A glutamate sitting directly beside a pair of leucines marks this site on L-dopachrome isomerase from Desulfosarcina alkanivorans, a mostly helical surface where charged and nonpolar side chains lie close together. The binder is an antibody Fv. Every structure here, and every verdict on whether a mutation strengthens, weakens or preserves binding, is computed rather than measured.

Target sequence: MPYFSIRTSQTLEASAVTALTRKASAFAAELLGKPESYVMTSLQPGSAMTFAGSHEPAAFIEVRSIGLAEAHCSAFAEKISAFIHLQLGIDPNRVFIDFTDLPPSRFAWNGKTFA

Starting design: VH: QVQLVQSGAEVKKPGSSVKVSCKASGGSISTGAISWVRQAPGQGLEWMGWIYAKLGLENYAQKFQGRVIITADESSNTAYMELNSLKSEDTAVYYCAKSPSFFFGGIWFGPGENSLIWGQGTMVTVSS VL: DIVLTQTPLSLPVSLGDQASISCRSSQSADKSGDSNLVHWYLQKPGQSPKLLIYKISNRASGVPDRFSGSGSGTDFTLKISRVEAEDLGVYFCSQEGFPFVITFGAGTKLELK

Predicted complex (target, then binder):
Amino acid sequence: MPYFSIRTSQTLEASAVTALTRKASAFAAELLGKPESYVMTSLQPGSAMTFAGSHEPAAFIEVRSIGLAEAHCSAFAEKISAFIHLQLGIDPNRVFIDFTDLPPSRFAWNGKTFA
Amino acid sequence: QVQLVQSGAEVKKPGSSVKVSCKASGGSISTGAISWVRQAPGQGLEWMGWIYAKLGLENYAQKFQGRVIITADESSNTAYMELNSLKSEDTAVYYCAKSPSFFFGGIWFGPGENSLIWGQGTMVTVSS
Amino acid sequence: DIVLTQTPLSLPVSLGDQASISCRSSQSADKSGDSNLVHWYLQKPGQSPKLLIYKISNRASGVPDRFSGSGSGTDFTLKISRVEAEDLGVYFCSQEGFPFVITFGAGTKLELK
């Protein structure tokens, strides 16, 4: 069950928030090779953010999934940064991505762990 | 196997527009990236843009930004490329090309695909 | 924007020769993961281009092992160990760059002497 979260300083109208959340869900499914029915996405626009003392546009991305292989993260980072650039206009040197491989015993859905 | 069949040759006047179609069979037009590439007579290949319709994503080469519109219609399984404000230098063969889902040699990435499927090309001649 | 420079633009050969085609990029392709998106295509007369080599050195399905690709950084090479008549045509390299853009080289015509 992948989780894909976008936190950004960019502001978006309500309809644009809905549209981007849907695009991010389909993108995460394609990127991770998982059915979209297993994907959760989250978008936090308009966040107060700095990087290097600057308020220029920035984003912090979380990718959390069971079985997230370290060998794939470099390719995923490039593709996620391109997606964020196309959708939000943020320079990739101001985008951070945190990849987390989730242990099944510490991840739960529908009242049960995946253990 | 996916196959791409493009619309027929067109002759256009300067200042007009052209819309070339690219119909897929054996697979969905909306899954995977559809690129448009042109080739002027005796010249090389020039990428124009791509669409990944299922993901709602598209991009265009800077040279064509504002003149080209790439779309896809899932109900007819057809992609389109529209080029506006035609000039004589737009005379070329226009190709669509589809990467399978997760094709490494195309716009999108994923496991395992090592092929890229091209349409047969559409000649567009721009002359007064 | 990435610029790809192919050399030579024309390569006359005899059947059975070894052939070598160069593609030089204005931007490095060396990165971990999928950043090695340099590809080669063959276009035979009257036909659409066909993928030959992807990601620098991987042969596409059905491509004979006499074709090999190599390179790193900004310099890439396609080699044909023994040229056959079916190999004649125009060879293009391409590179995919950020953000999901594609650039082609000008092409190299492989033709009989």

Numbering runs sequentially along each chain, not by an antibody scheme. Binder residues carry VH or VL, and unprefixed residues, such as that glutamate, E30, are the target's. At the start, CDR-H2 and CDR-H3 meet the target around E30, CDR-L3 lies against the helix bearing A82 and L86, and CDR-L1 reaches S74 and A75. Each trial is made from, and compared with, the best design so far, called the incumbent.

Q: What does VH F102→L, in CDR-H3, do to the starting design?

A: Predicted affinity is higher, and the mutation is kept. The phenylalanine rests against E30, whereas the smaller leucine only grazes it. Elsewhere, the backbone of VL D34 gains a hydrogen bond to E78, and VH Y52 stops packing against E30. The benefit may come from a small resettling of the interface.

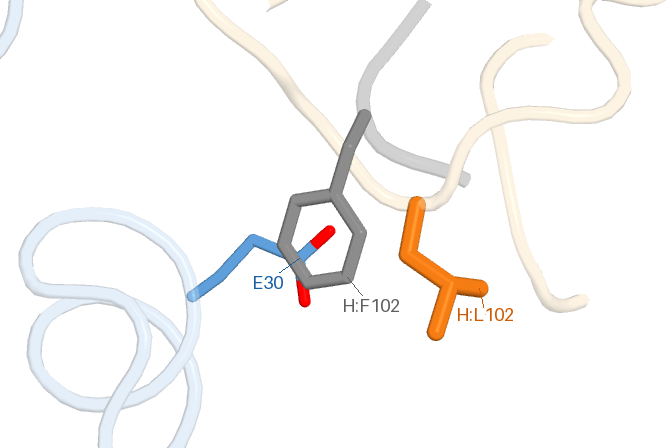
VH F102→L is shown near E30, with the old side chain gray, the new one orange and target residues blue. Here and below, any dashes link polar atoms that lie close in one sampled model; a bond that most other predictions lack is treated as absent in the text.

Q: How does VH L57→S, in CDR-H2, fare?

A: It underperforms in silico by a wide margin. The leucine lies against F83, and with serine the model finds no reliable placement for the binder. A short, polar side chain probably cannot cover that aromatic surface.

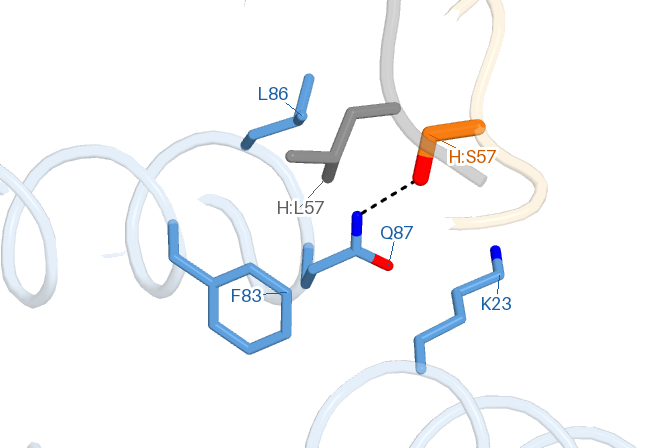
VH L57→S is shown with K23, F83, L86 and Q87.

Q: What follows from VH G105→D/S115→F in CDR-H3, together with VL K31→E/E96→Y in CDR-L1 and CDR-L3?

A: This is a far better predicted binder, and all four mutations enter the incumbent. None of these positions touches the target steadily, before or after. However, VH L102 now packs against E30 and L31, and VH W108 gains a hydrogen bond to the L31 backbone, while the backbone bond from VL D34 to E78 disappears. The effect seems indirect, perhaps through loop shape, and no single mutation can be credited.

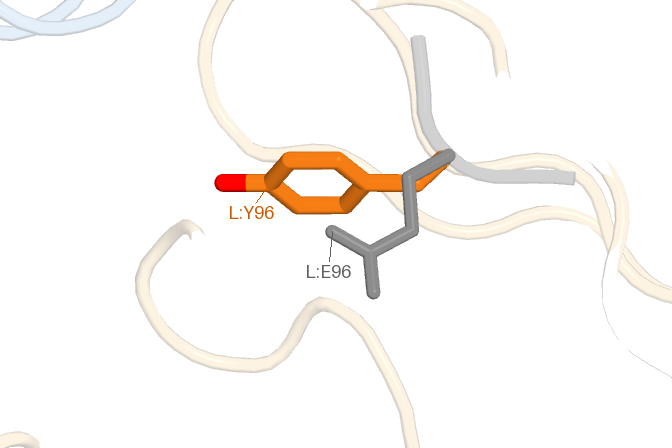
VL E96→Y is shown, with no target residue near enough to draw.

Q: Suppose VH S101→T/L102→A is combined with VL D34→T/F100→G. What happens?

A: The variant is much less likely to bind, by the model, and has no dependable pose. In the incumbent, VH S101 brushes E30, VH L102 contacts F27, E30 and L31, VL D34 forms a salt bridge with K79, and VL F100 lies against K79, A82 and L86. Losing nonpolar bulk and a charge pair could each matter, but this trial cannot separate them.

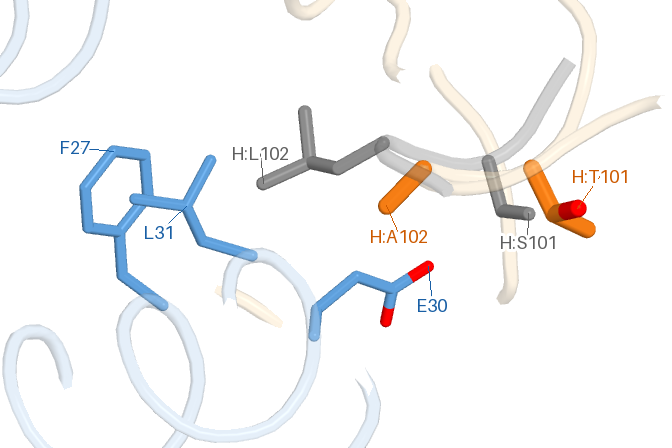
VH S101→T/L102→A is shown with F27, E30 and L31.

Q: What is the effect of VH I107→G, in CDR-H3?

A: Predicted affinity is far lower. The isoleucine has no steady target contact, so contacts do not explain why the modelled complex becomes uncertain. Glycine may loosen the loop that positions the neighbouring VH W108.

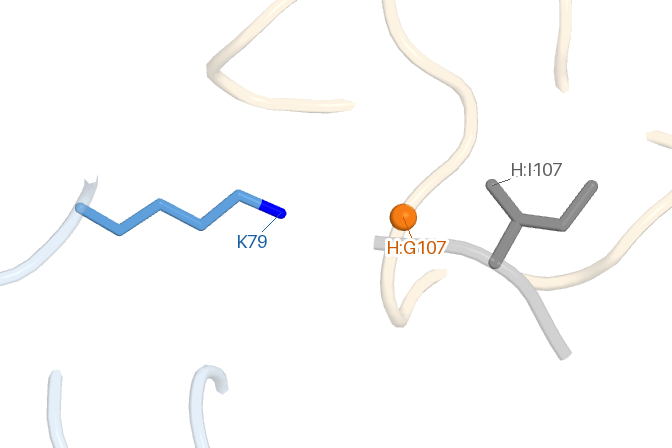
VH I107→G is shown with K79.

Q: How does VH L57→H compare with the incumbent?

A: It is a much poorer predicted binder. The leucine's contact with F83 gives way to a complex the model cannot settle. Histidine is larger than serine but still polar, suggesting that size alone does not replace an aliphatic side chain here.

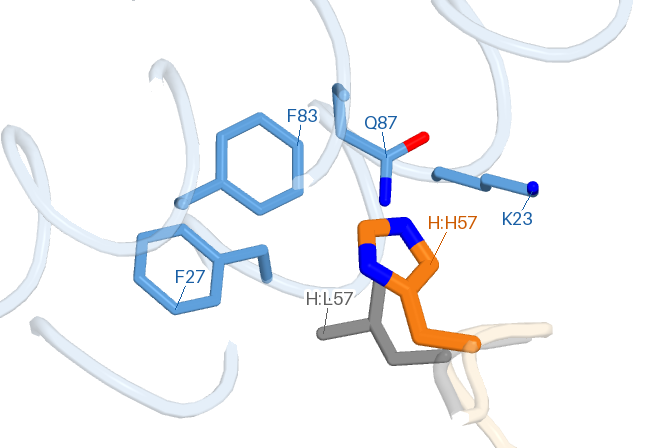
VH L57→H is shown with K23, F27, F83 and Q87.

Q: What comes of VH G56→Q/F103→K with VL S35→N/F100→M, spread over four loops?

A: The combination underperforms heavily in silico and yields no trustworthy pose. Beforehand, the VH G56 backbone hydrogen-bonds to K23, VH F103 skims E30 and VL S35 rests against E78. Glutamine might disturb a backbone shape that glycine allows, and flexible methionine might fit less snugly than the VL F100 ring, but neither effect is isolated.

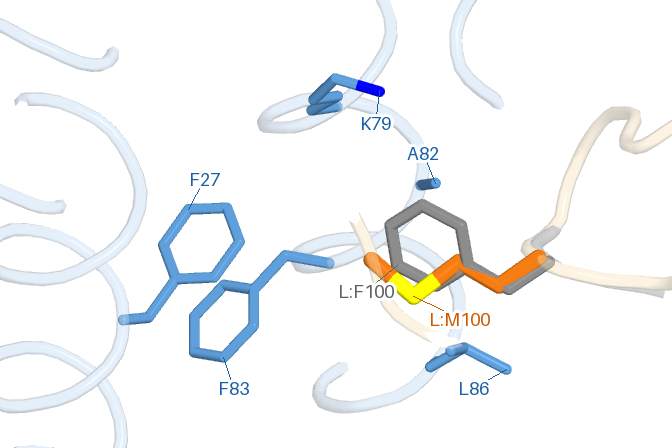
VL F100→M is shown with F27, K79, A82, F83 and L86.

Q: What does VL F100→L, in CDR-L3, do by itself?

A: By the model, binding becomes far less likely. The phenylalanine spans K79, A82 and L86, while the leucine variant cannot be placed with confidence. Both side chains are nonpolar, so the ring's reach and flat face probably matter along this helix.

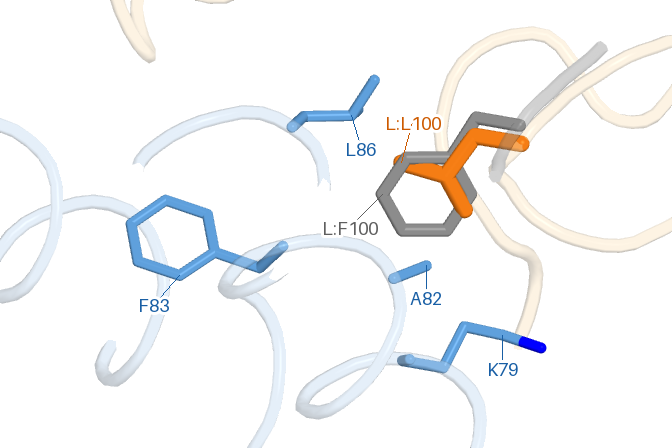
VL F100→L is shown with K79, A82, F83 and L86.

Q: How does the design respond to VH G56→D/S101→Y plus VL S35→Y/F100→Y?

A: Predicted affinity is much lower, with no reliable bound arrangement. The mutations affect residues that meet K23, E30, E78 and the patch around A82. Tyrosine preserves the ring of VL F100 but adds a hydroxyl, and two small serines become bulky. Crowding is plausible, though no single mutation can be blamed.

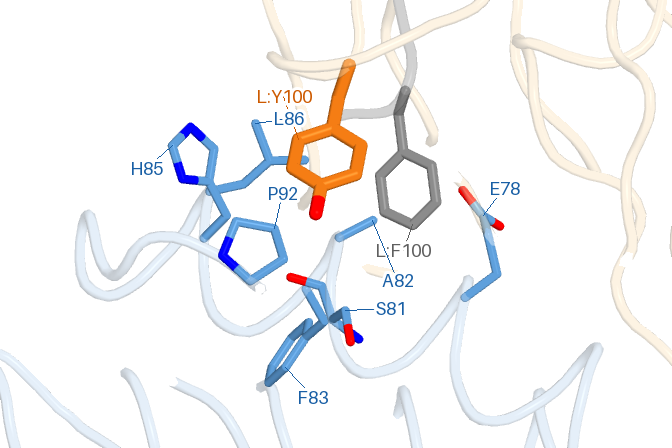
VL F100→Y is shown with target residues including A82, F83, H85 and L86.

Q: What happens with VL D34→Y, in CDR-L1?

A: The result is a far poorer predicted binder. The aspartate touches A75 and forms a salt bridge with K79. Tyrosine instead leans on E78, and VL S35 loses its own contact there. The new packing apparently does not repay the lost charge pair.

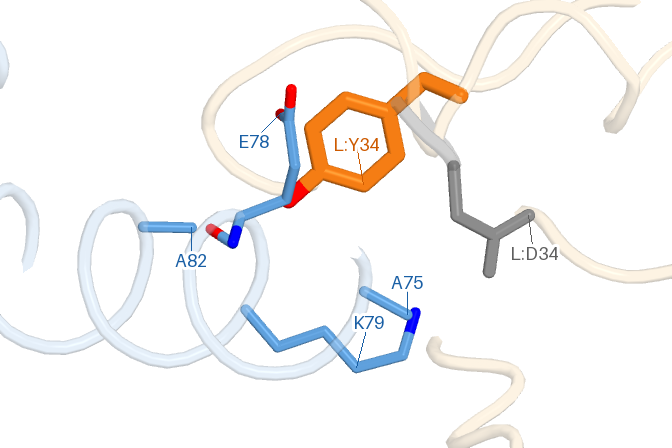
VL D34→Y is shown with A75, E78, K79 and A82.

Q: Where does VH L57→N stand against the incumbent?

A: It underperforms greatly in silico. Asparagine is close to leucine in size, yet with its amide replacing the hydrocarbon that meets F83, no convincing pose emerges. Taken with serine and histidine, this points to a need for nonpolar character.

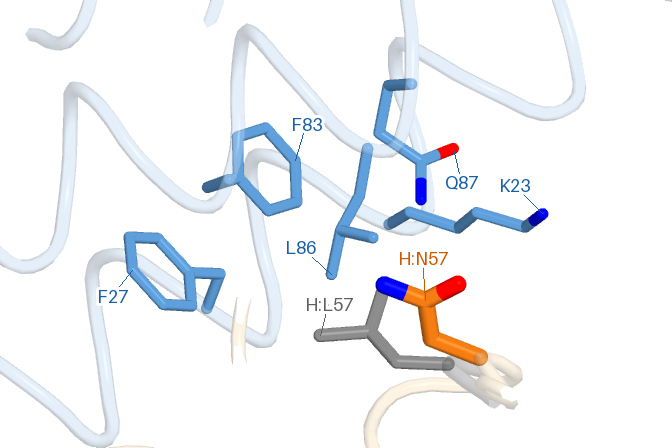
VH L57→N is shown with K23, F27, F83, L86 and Q87.

Q: What is the outcome of VL F100→I?

A: Predicted affinity is far lower. The ring's packing against K79, A82 and L86 again gives way to an uncertain complex. Isoleucine branches differently from leucine, but neither seems able to supply phenylalanine's broad surface.

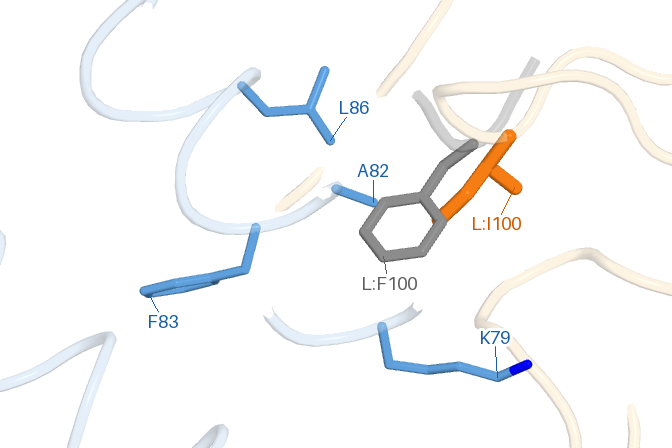
VL F100→I is shown with K79, A82, F83 and L86.

Q: How does VH W108→Y, in CDR-H3, turn out?

A: The model makes it much less likely to bind. Tyrosine still contacts L31, H72 and F76, but lacks tryptophan's hydrogen bond to the L31 backbone. VL P99 and VL F100 also lose touch with L86. The larger indole, with its NH donor, may help seat the whole Fv.

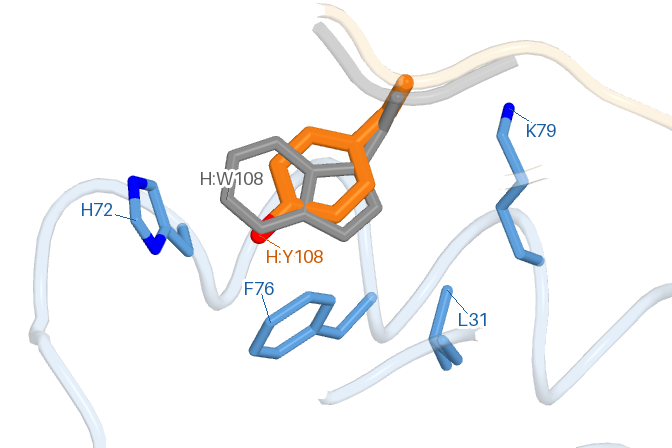
VH W108→Y is shown with L31, H72, F76 and K79.

Q: What does VL F98→W, in CDR-L3, bring?

A: It gives a much poorer predicted binder. Both rings lie against S81, A82, H85 and P92, and the only contact lost is between VL S35 and E78. Contacts explain little of so large a drop, although the bigger ring may nudge CDR-L1.

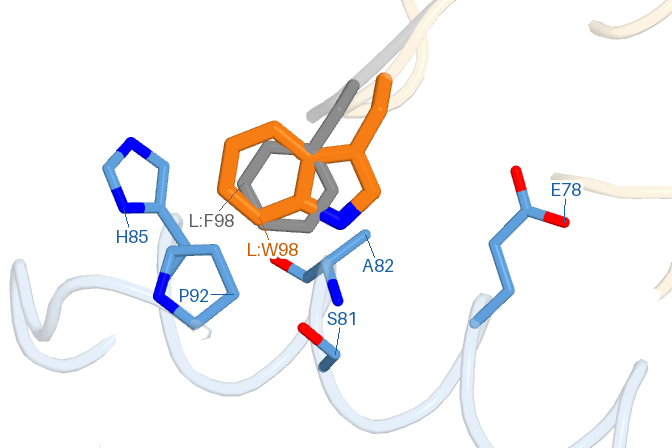
VL F98→W is shown with E78, S81, A82, H85 and P92.

Q: What follows from VH W108→H?

A: The variant underperforms badly in silico, and its placement is uncertain. Histidine has a ring NH, as tryptophan does, but offers far less surface to L31, H72 and F76. As with tyrosine, a single ring probably cannot match the indole's coverage and reach.

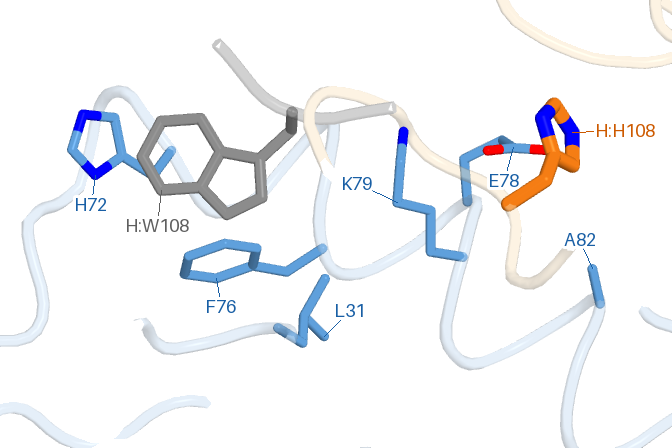
VH W108→H is shown with target residues including L31, H72 and F76.

Q: How does VH K54→S, in CDR-H2, fare?

A: Predicted affinity is much lower. The lysine forms a salt bridge with E30, and with short, neutral serine the model loses confidence in the pose. Pairing that glutamate with a positive charge appears important.

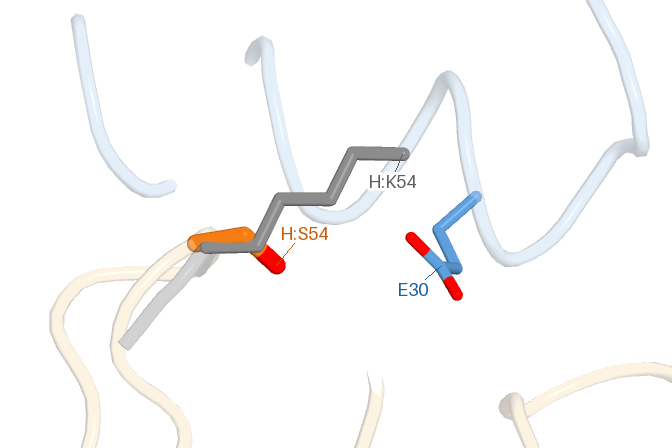
VH K54→S is shown with E30.

Q: What is the effect of VH N114→I, in CDR-H3?

A: It outperforms the incumbent in silico and is kept. Neither side chain contacts the target steadily, but new packing appears between VH L57 and K23, VH N59 and L86, and VL F100 and F83. Isoleucine may alter the loop's support so that the Fv sits more closely.

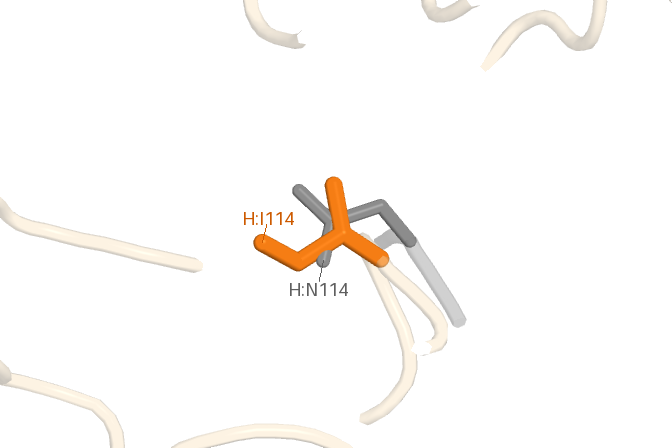
VH N114→I is shown, with no target residue near enough to draw.

The best design overall carries VH F102→L/G105→D/N114→I/S115→F and VL K31→E/E96→Y. It is a far better predicted binder than the start, and its interface is modelled with confidence.

Final design: VH: QVQLVQSGAEVKKPGSSVKVSCKASGGSISTGAISWVRQAPGQGLEWMGWIYAKLGLENYAQKFQGRVIITADESSNTAYMELNSLKSEDTAVYYCAKSPSLFFDGIWFGPGEIFLIWGQGTMVTVSS VL: DIVLTQTPLSLPVSLGDQASISCRSSQSADESGDSNLVHWYLQKPGQSPKLLIYKISNRASGVPDRFSGSGSGTDFTLKISRVEAEDLGVYFCSQYGFPFVITFGAGTKLELK

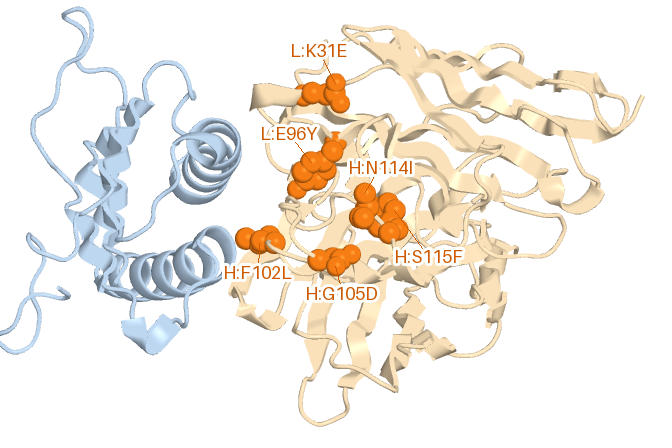
The whole final complex is shown with the target pale blue, the binder pale orange and side chains that differ from the start as orange spheres.

For this target, the predictions favor closely fitted nonpolar contacts flanked by charge pairs. They favor tryptophan at VH 108 against L31, L32, H72 and F76, leucine at VH 57 against K23 and F83, and leucine over phenylalanine at VH 102, beside F27, E30 and L31. Along the helix bearing A82, they favor phenylalanine at both VL 98 and VL 100. The preferred charges are lysine at VH 54 for E30 and aspartate at VL 34 for K79.

The predictions disfavor polar residues at VH 57, branched aliphatic ones at VL 100, smaller rings at VH 108, tryptophan at VL 98 and the loss of either salt bridge. Loop positions with no steady target contact also count: isoleucine is favored over glycine at VH 107 and over asparagine at VH 114, probably because it helps hold the contacting residues in place.